# A two-helix minibinder on the acidic, leucine-rich face of an R3H domain-containing protein

The most distinctive residue of this site was a tyrosine, an aromatic ring with a polar hydroxyl on a surface otherwise made largely of leucines and acids. It belonged to an R3H domain-containing protein from Actinomycetes, the target of a 72-residue minibinder. Every structure and every binding outcome described here was computed, not measured.

Target sequence: MTDAETTERDANDEPVEDQAPDEEPTADADLEERLVAEGEIAGDYLEELLDLLDFDGDIDLDVEGNRAVVSIDGSDDLNKLVGRKGEVLDALQELTRLAVHQKTGVRSRLMLDIASWRRRRREELATLGDKVARRVLETGEREELAPMTPFERKIVHDAVAEVPGVHSESEGVEPSRRVVVLLD

Starting design: QRQRFRDLMRFLKRQFIELLRQLRAVAEAEEGDEDGEERRRRKEELVEAMLRLFRAMAEIIRIKRRQEAESQ

The tyrosine was the target's Tyr45. In the starting design, Phe16 on the binder's first helix packed against it and against the target's Leu95. The second helix supplied Leu51, Phe54 and Met57, which faced a nonpolar strip that included the target's Leu81, Val88, Leu92 and Leu95. Around this strip lay target acids, among them Glu48, Asp90 and Glu94, which were paired with the binder's Arg24, Arg65 and Lys13. Each mutant below was compared with the parent, meaning the best design up to that point.

## The first helix beside Tyr45 and Asp51

The first mutant combined two substitutions on the first helix, Phe16 to Tyr and Ala27 to Lys. Predicted binding was greatly improved, and both were carried forward. Phe16 had offered only nonpolar packing to the target's Tyr45 and Leu95; Tyr16 kept that packing and added a hydrogen bond to Tyr45. Ala27 had scarcely met the target's Leu52, whereas Lys27 formed a salt bridge with Asp51. Elsewhere, the binder's Lys43 gained a salt bridge with Asp54. The added polar and charged pairings probably suited this acidic edge, although the two substitutions were not separated.

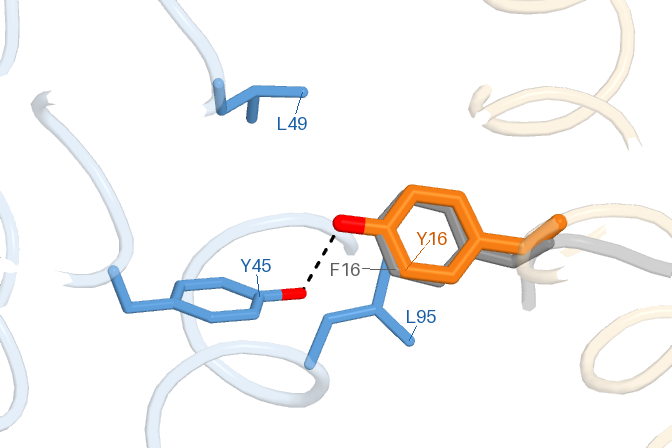
Close-up of Phe16 to Tyr, with the old side chain in gray, the new one in orange and the target's Tyr45, Leu49 and Leu95 in blue. Throughout, dashed lines are the polar contacts of just the one model drawn; the text counts only contacts that most of the models share.

## The nonpolar strip and its borders

Leu51 to Met and Phe54 to Tyr, both on the second helix, were tried together next. Predicted binding was greatly reduced, and the parent was kept. Leu51 had packed on the target's Lys80; Met51 met Phe55 instead. Tyr54 retained the contacts of Phe54 with Leu81, Val88, Leu92 and Leu95, so lost packing at that position could not explain the fall. One possible reason is that the tyrosine hydroxyl was poorly suited to such nonpolar surroundings, but the share of each substitution remained unknown.

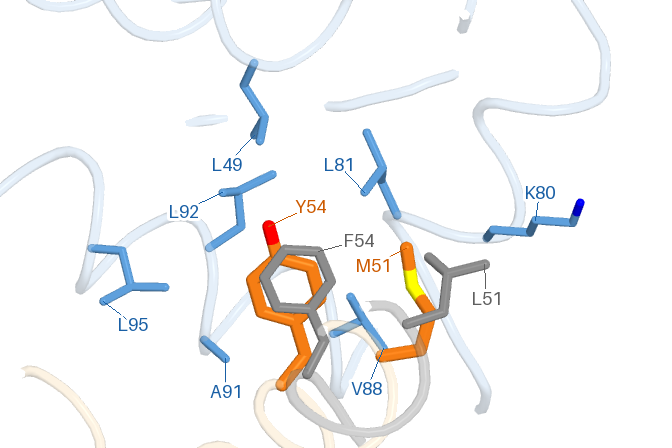
Close-up of Phe54 to Tyr and Leu51 to Met, with the target's Leu49, Lys80, Leu81, Val88, Ala91, Leu92 and Leu95.

On the first helix, Leu20 to Phe was then tested alone. This mutant had reduced predicted binding and was set aside. Leu20 had only grazed the target's Leu49 and Leu52, while Phe20 packed on both and also on Tyr45 and Glu48. More contact therefore did not bring a better prediction. The larger ring may have been too bulky for this position, and the binder's Val47 lost its contact with the target's Phe55.

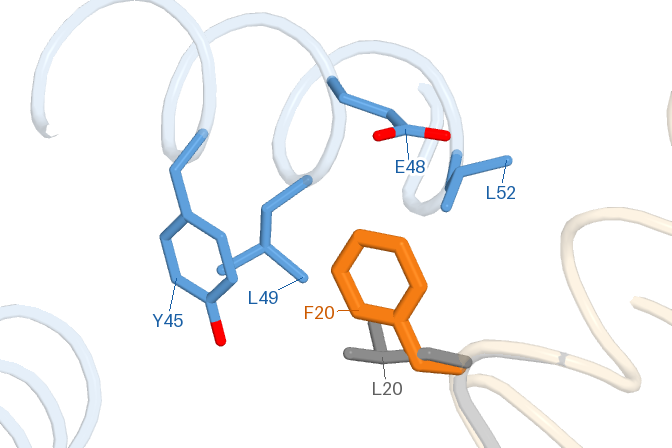
Close-up of Leu20 to Phe, with the old binder laid onto the new pose and the target's Tyr45, Glu48, Leu49 and Leu52 drawn.

The following mutant returned to the second helix with Leu51 to Val and Phe54 to Val. Predicted binding was again greatly reduced, and neither change was kept. In the parent, Leu51 covered the target's Lys80 and Phe54 lay against Leu81, Val88, Leu92 and Leu95. The model could not place the mutant reliably, so no new contacts could be compared. Valine is smaller than either residue it replaced, and the strip may have been left underfilled, though the pair did not show which position mattered more.

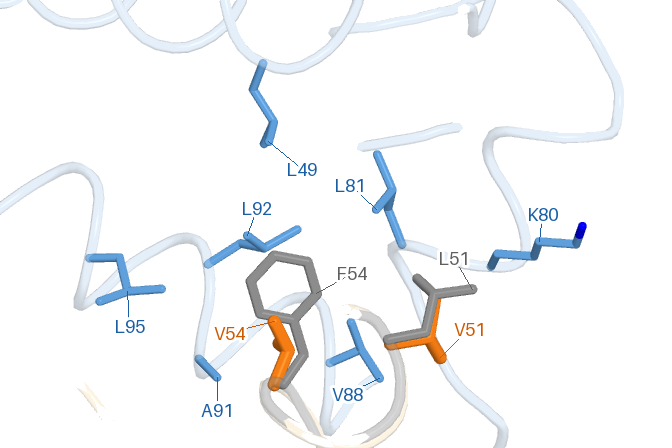
Close-up of Phe54 to Val and Leu51 to Val, with the target's Leu49, Lys80, Leu81, Val88, Ala91, Leu92 and Leu95.

Tyr16 to Glu, on the first helix, was paired with Ala58 to Thr, on the second. The result was greatly reduced predicted binding, and the parent stood. Glu16 still had a hydrogen bond to the target's Tyr45 and still packed on Tyr45 and Leu95. Ala58 had packed on Glu87; Thr58 did the same and added a hydrogen bond from its side chain to the backbone of Glu87. The binder's Lys13 lost its packing on Leu98. These contacts did not account for so large a drop. A negative charge at position 16, on an acidic surface, was a plausible cause, but the effect of Thr58 was not isolated.

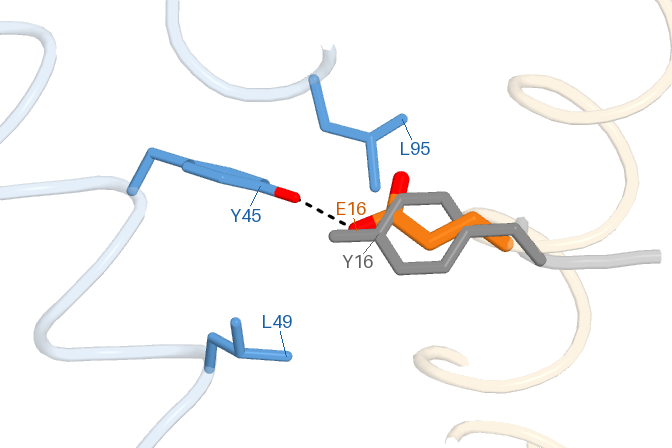
Close-up of Tyr16 to Glu, with the target's Tyr45, Leu49 and Leu95.

Lys43 to Glu, near the start of the second helix, was a single substitution. It left predicted binding greatly reduced and was not adopted. Lys43 had made a salt bridge with the target's Asp54, whereas Glu43 settled into no lasting contact. The salt bridge between the binder's Lys27 and Asp51 disappeared too, as did the packing of Val47 on Phe55. Replacing an attraction to Asp54 with a repulsion probably explained much of the loss.

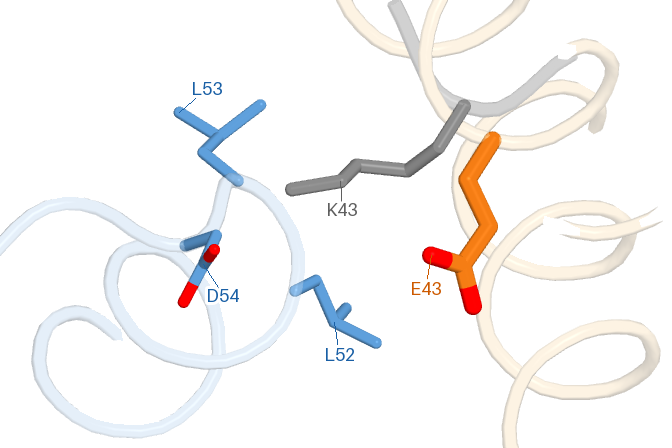
Close-up of Lys43 to Glu, with the target's Leu52, Leu53 and Asp54.

The next mutant joined Leu20 to Ile, on the first helix, with Phe54 to Tyr, on the second. Predicted binding was greatly reduced, and the parent did not change. Leu20 had made only light contact with the target's Leu49 and Leu52, while Phe54 had packed on Leu81, Val88, Leu92 and Leu95. No dependable pose was obtained for the mutant, so its contacts offered no explanation. A polar hydroxyl amid nonpolar residues was again a possible reason, but Ile20 could not be cleared of blame.

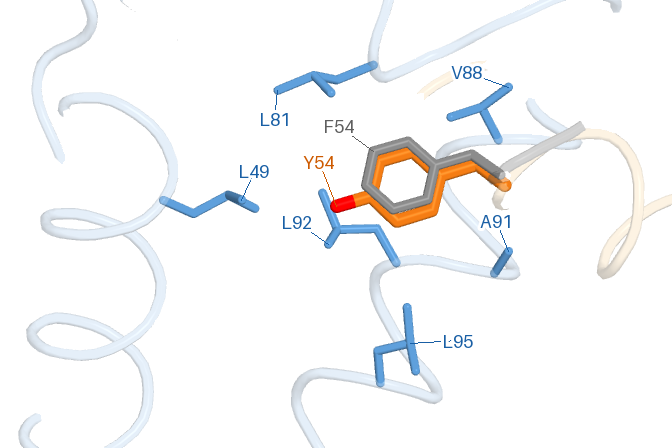
Close-up of Phe54 to Tyr, with the target's Leu49, Leu81, Val88, Ala91, Leu92 and Leu95.

## The second helix from Lys80 to Leu95

Met57 to Ile was tested alone, and predicted binding was improved; Ile57 joined the parent. Met57 had packed on the target's Leu95, and Ile57 held that contact while also reaching Ala91. The packing of Val47 on Phe55 was lost. The wider nonpolar contact probably favored isoleucine here.

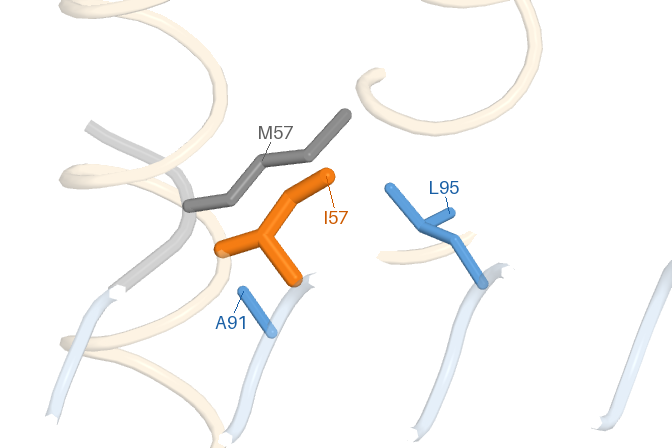
Close-up of Met57 to Ile, with the target's Ala91 and Leu95.

In this new parent, Leu51 to Phe also gave improved predicted binding and was carried forward. Leu51 had met only the target's Lys80, but Phe51 packed on Phe55, Lys80 and Leu81. Nearby contacts shifted: Phe54 no longer touched Leu81, and Ile61 exchanged Ala91 and Glu94 for Asp90. The larger aromatic side chain likely covered this end of the strip more fully than leucine had.

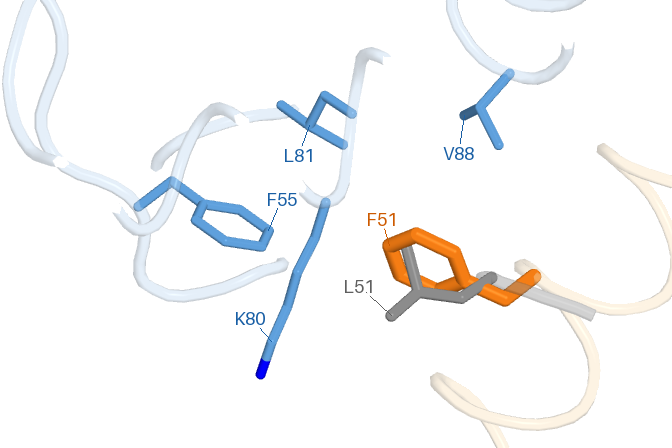
Close-up of Leu51 to Phe, with the target's Phe55, Lys80, Leu81 and Val88.

## The outer turns of the second helix

Arg66 to Lys left predicted binding unchanged, and the parent kept its arginine. Both side chains made only slight contact with the target's Glu174 and Pro175. The positive charge was preserved at a position with little contact to lose, which fitted the flat result.

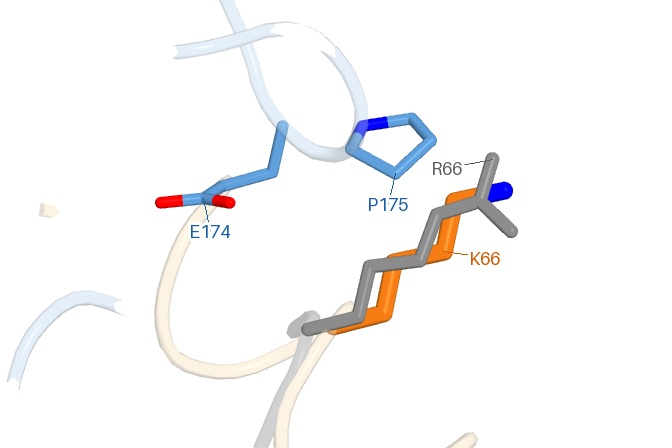
Close-up of Arg66 to Lys, with the target's Glu174 and Pro175.

With Arg55 to Glu, predicted binding was likewise unchanged, and the substitution was not retained. Arg55 had merely brushed the target's Glu87, and Glu55 found no stable partner. Even a reversal of charge probably mattered little where the side chain was so weakly engaged.

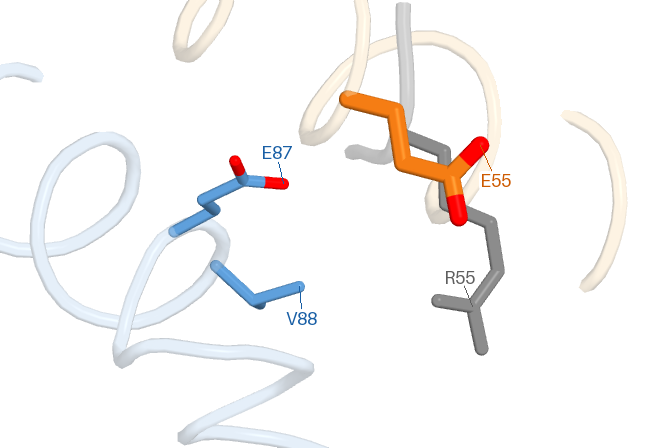
Close-up of Arg55 to Glu, with the target's Glu87 and Val88.

Lys43 to Asn and Phe54 to Tyr were then combined. Predicted binding was greatly reduced, and the parent remained in place. Lys43 had been paired with the target's Asp54, and Phe54 had packed on Val88, Leu92 and Leu95. The mutant had no trustworthy pose from which to read new contacts. Asparagine carries no charge to pair with Asp54, which may have contributed, but the two substitutions could not be told apart.

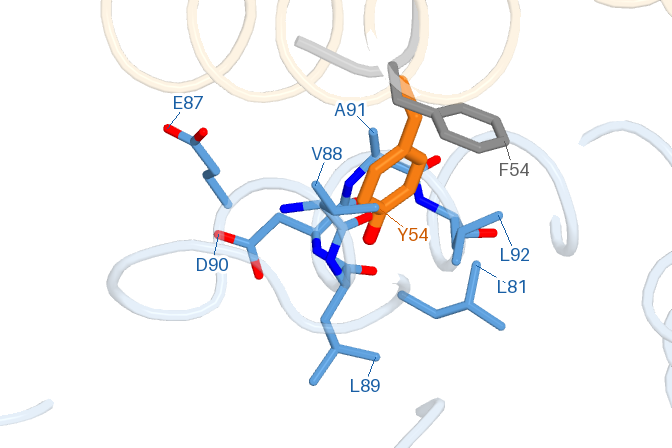
Close-up of Phe54 to Tyr, with the variant laid onto the earlier design's pose and the target's Leu81, Glu87, Val88, Leu89, Asp90, Ala91 and Leu92 drawn.

Arg65 to Val, further along the same helix, produced unchanged predicted binding, and Arg65 stayed. The arginine's salt bridge with the target's Asp90 was lost, while Val65 packed on Pro150. Phe51 also gained contact with Val88, and Phe54 with Ala91. New nonpolar packing may have offset the missing charge pair.

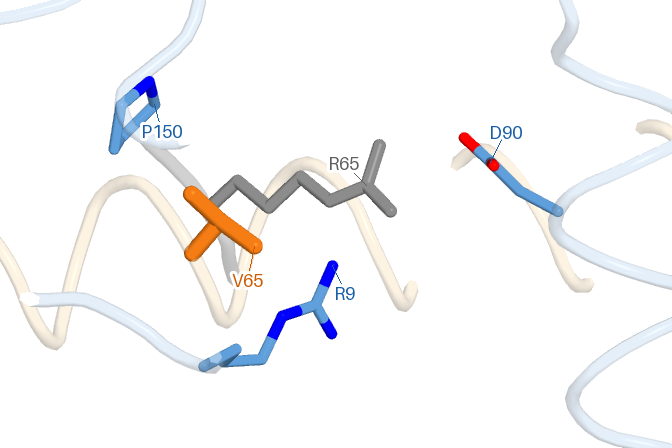
Close-up of Arg65 to Val, with the target's Arg9, Asp90 and Pro150.

For Ala69 to Met, near the end of the helix, predicted binding was unchanged and the parent was retained. Ala69 had packed on the target's Glu174; Met69 kept this contact and added Pro150. The extra nonpolar surface apparently brought little benefit at this edge.

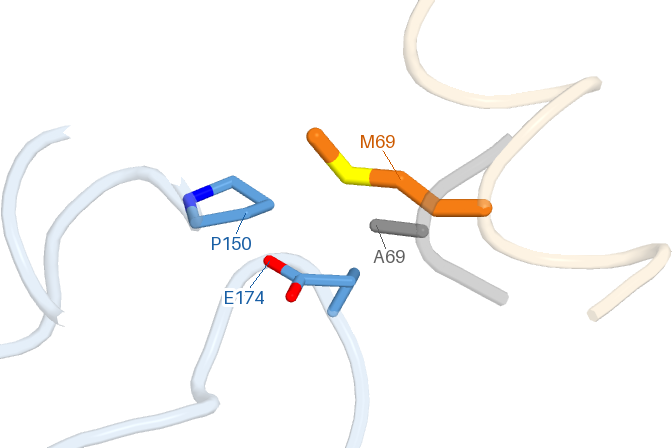
Close-up of Ala69 to Met, with the target's Pro150 and Glu174.

## Glu87 and Asp90, then Glu48

Ala58 to Gly and Arg62 to Gln, both on the second helix, were introduced together. Predicted binding was improved, and both became part of the parent. Ala58 had packed on the target's Glu87, while Gly58 touched Glu87 and Ala91 only lightly. Arg62 had lacked a settled partner; Gln62 packed on Glu87 and formed hydrogen bonds to Asp90 and, through its side chain, to the backbone of Lys85. Ile61 regained Glu94, and Tyr16 lost its packing on Tyr45. The new polar contacts of Gln62 offered a likely reason, but glycine's contribution was not isolated.

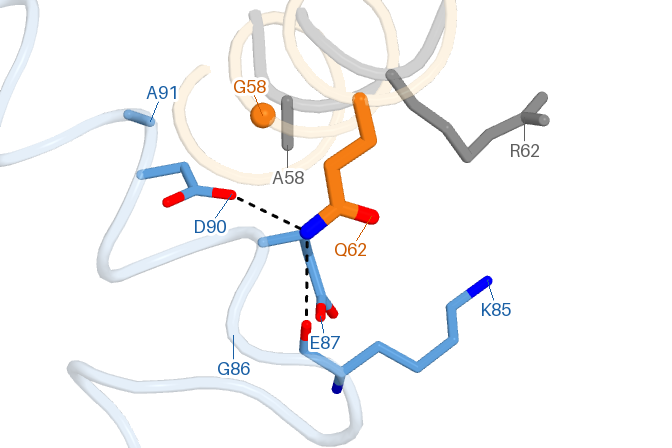
Close-up of Arg62 to Gln and Ala58 to Gly, with the target's Lys85, Gly86, Glu87, Asp90 and Ala91.

On the first helix, Arg24 to His left predicted binding unchanged, so Arg24 was kept. The arginine had made a salt bridge with the target's Glu48 and packed on Leu52. His24 replaced the salt bridge with a hydrogen bond to Glu48 and packed on both residues. Because histidine preserved a polar link to the acid, the substitution may have cost little.

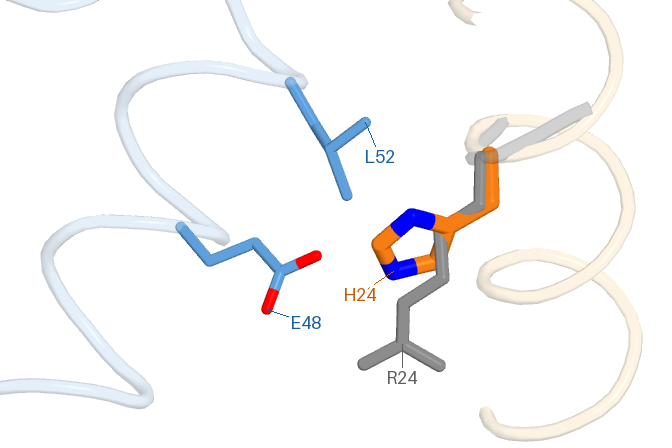
Close-up of Arg24 to His, with the target's Glu48 and Leu52.

## The assembled interface

The best design was therefore the parent carrying Tyr16, Lys27, Phe51, Ile57, Gly58 and Gln62. Its predicted binding was greatly improved over the starting design, and its interface was modelled with confidence, though whether it binds in reality remained unknown.

Final design: QRQRFRDLMRFLKRQYIELLRQLRAVKEAEEGDEDGEERRRRKEELVEAMFRLFRAIGEIIQIKRRQEAESQ

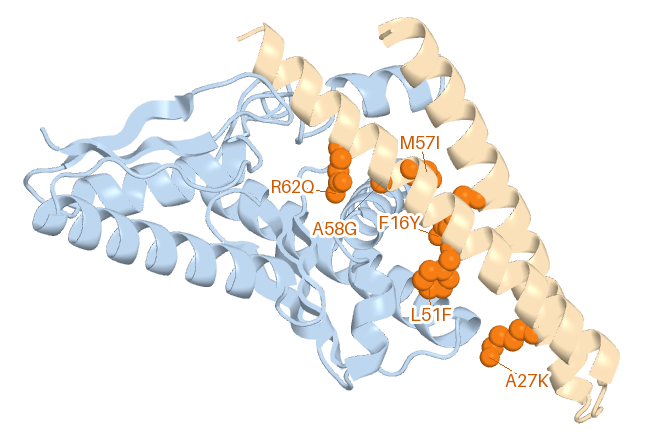
The whole final complex, with the target in pale blue, the binder in pale orange and the side chains that differ from the start shown as orange spheres.

## What this target wants from a binder

The predictions favored a nonpolar core on the second helix, flanked by positive and polar side chains. At position 51, a large aromatic side chain was favored over leucine. At 57, isoleucine was favored over methionine. Phe54 was best left alone: every mutant that altered it did much worse, although each also carried another substitution. Position 20 did not welcome phenylalanine, despite the added contacts.

Around the core, the target's acids called for complementary partners. Lys43, facing Asp54, had the clearest support, since glutamate alone was strongly disfavored there. Tyrosine at 16 and lysine at 27 were favored as a pair, and glutamate at 16 was best avoided, with the caution that it was tested only alongside Thr58. Glutamine at 62 was favored together with glycine at 58.

Other positions were more forgiving. Arg24 could become histidine, and Arg65 valine, without a predicted penalty, while the changes tried at 55, 66 and 69 made little difference. For this target, the predictions favored filling the leucine-rich strip with nonpolar side chains, keeping positive charge opposite Asp54, and not counting added contact as a gain in itself.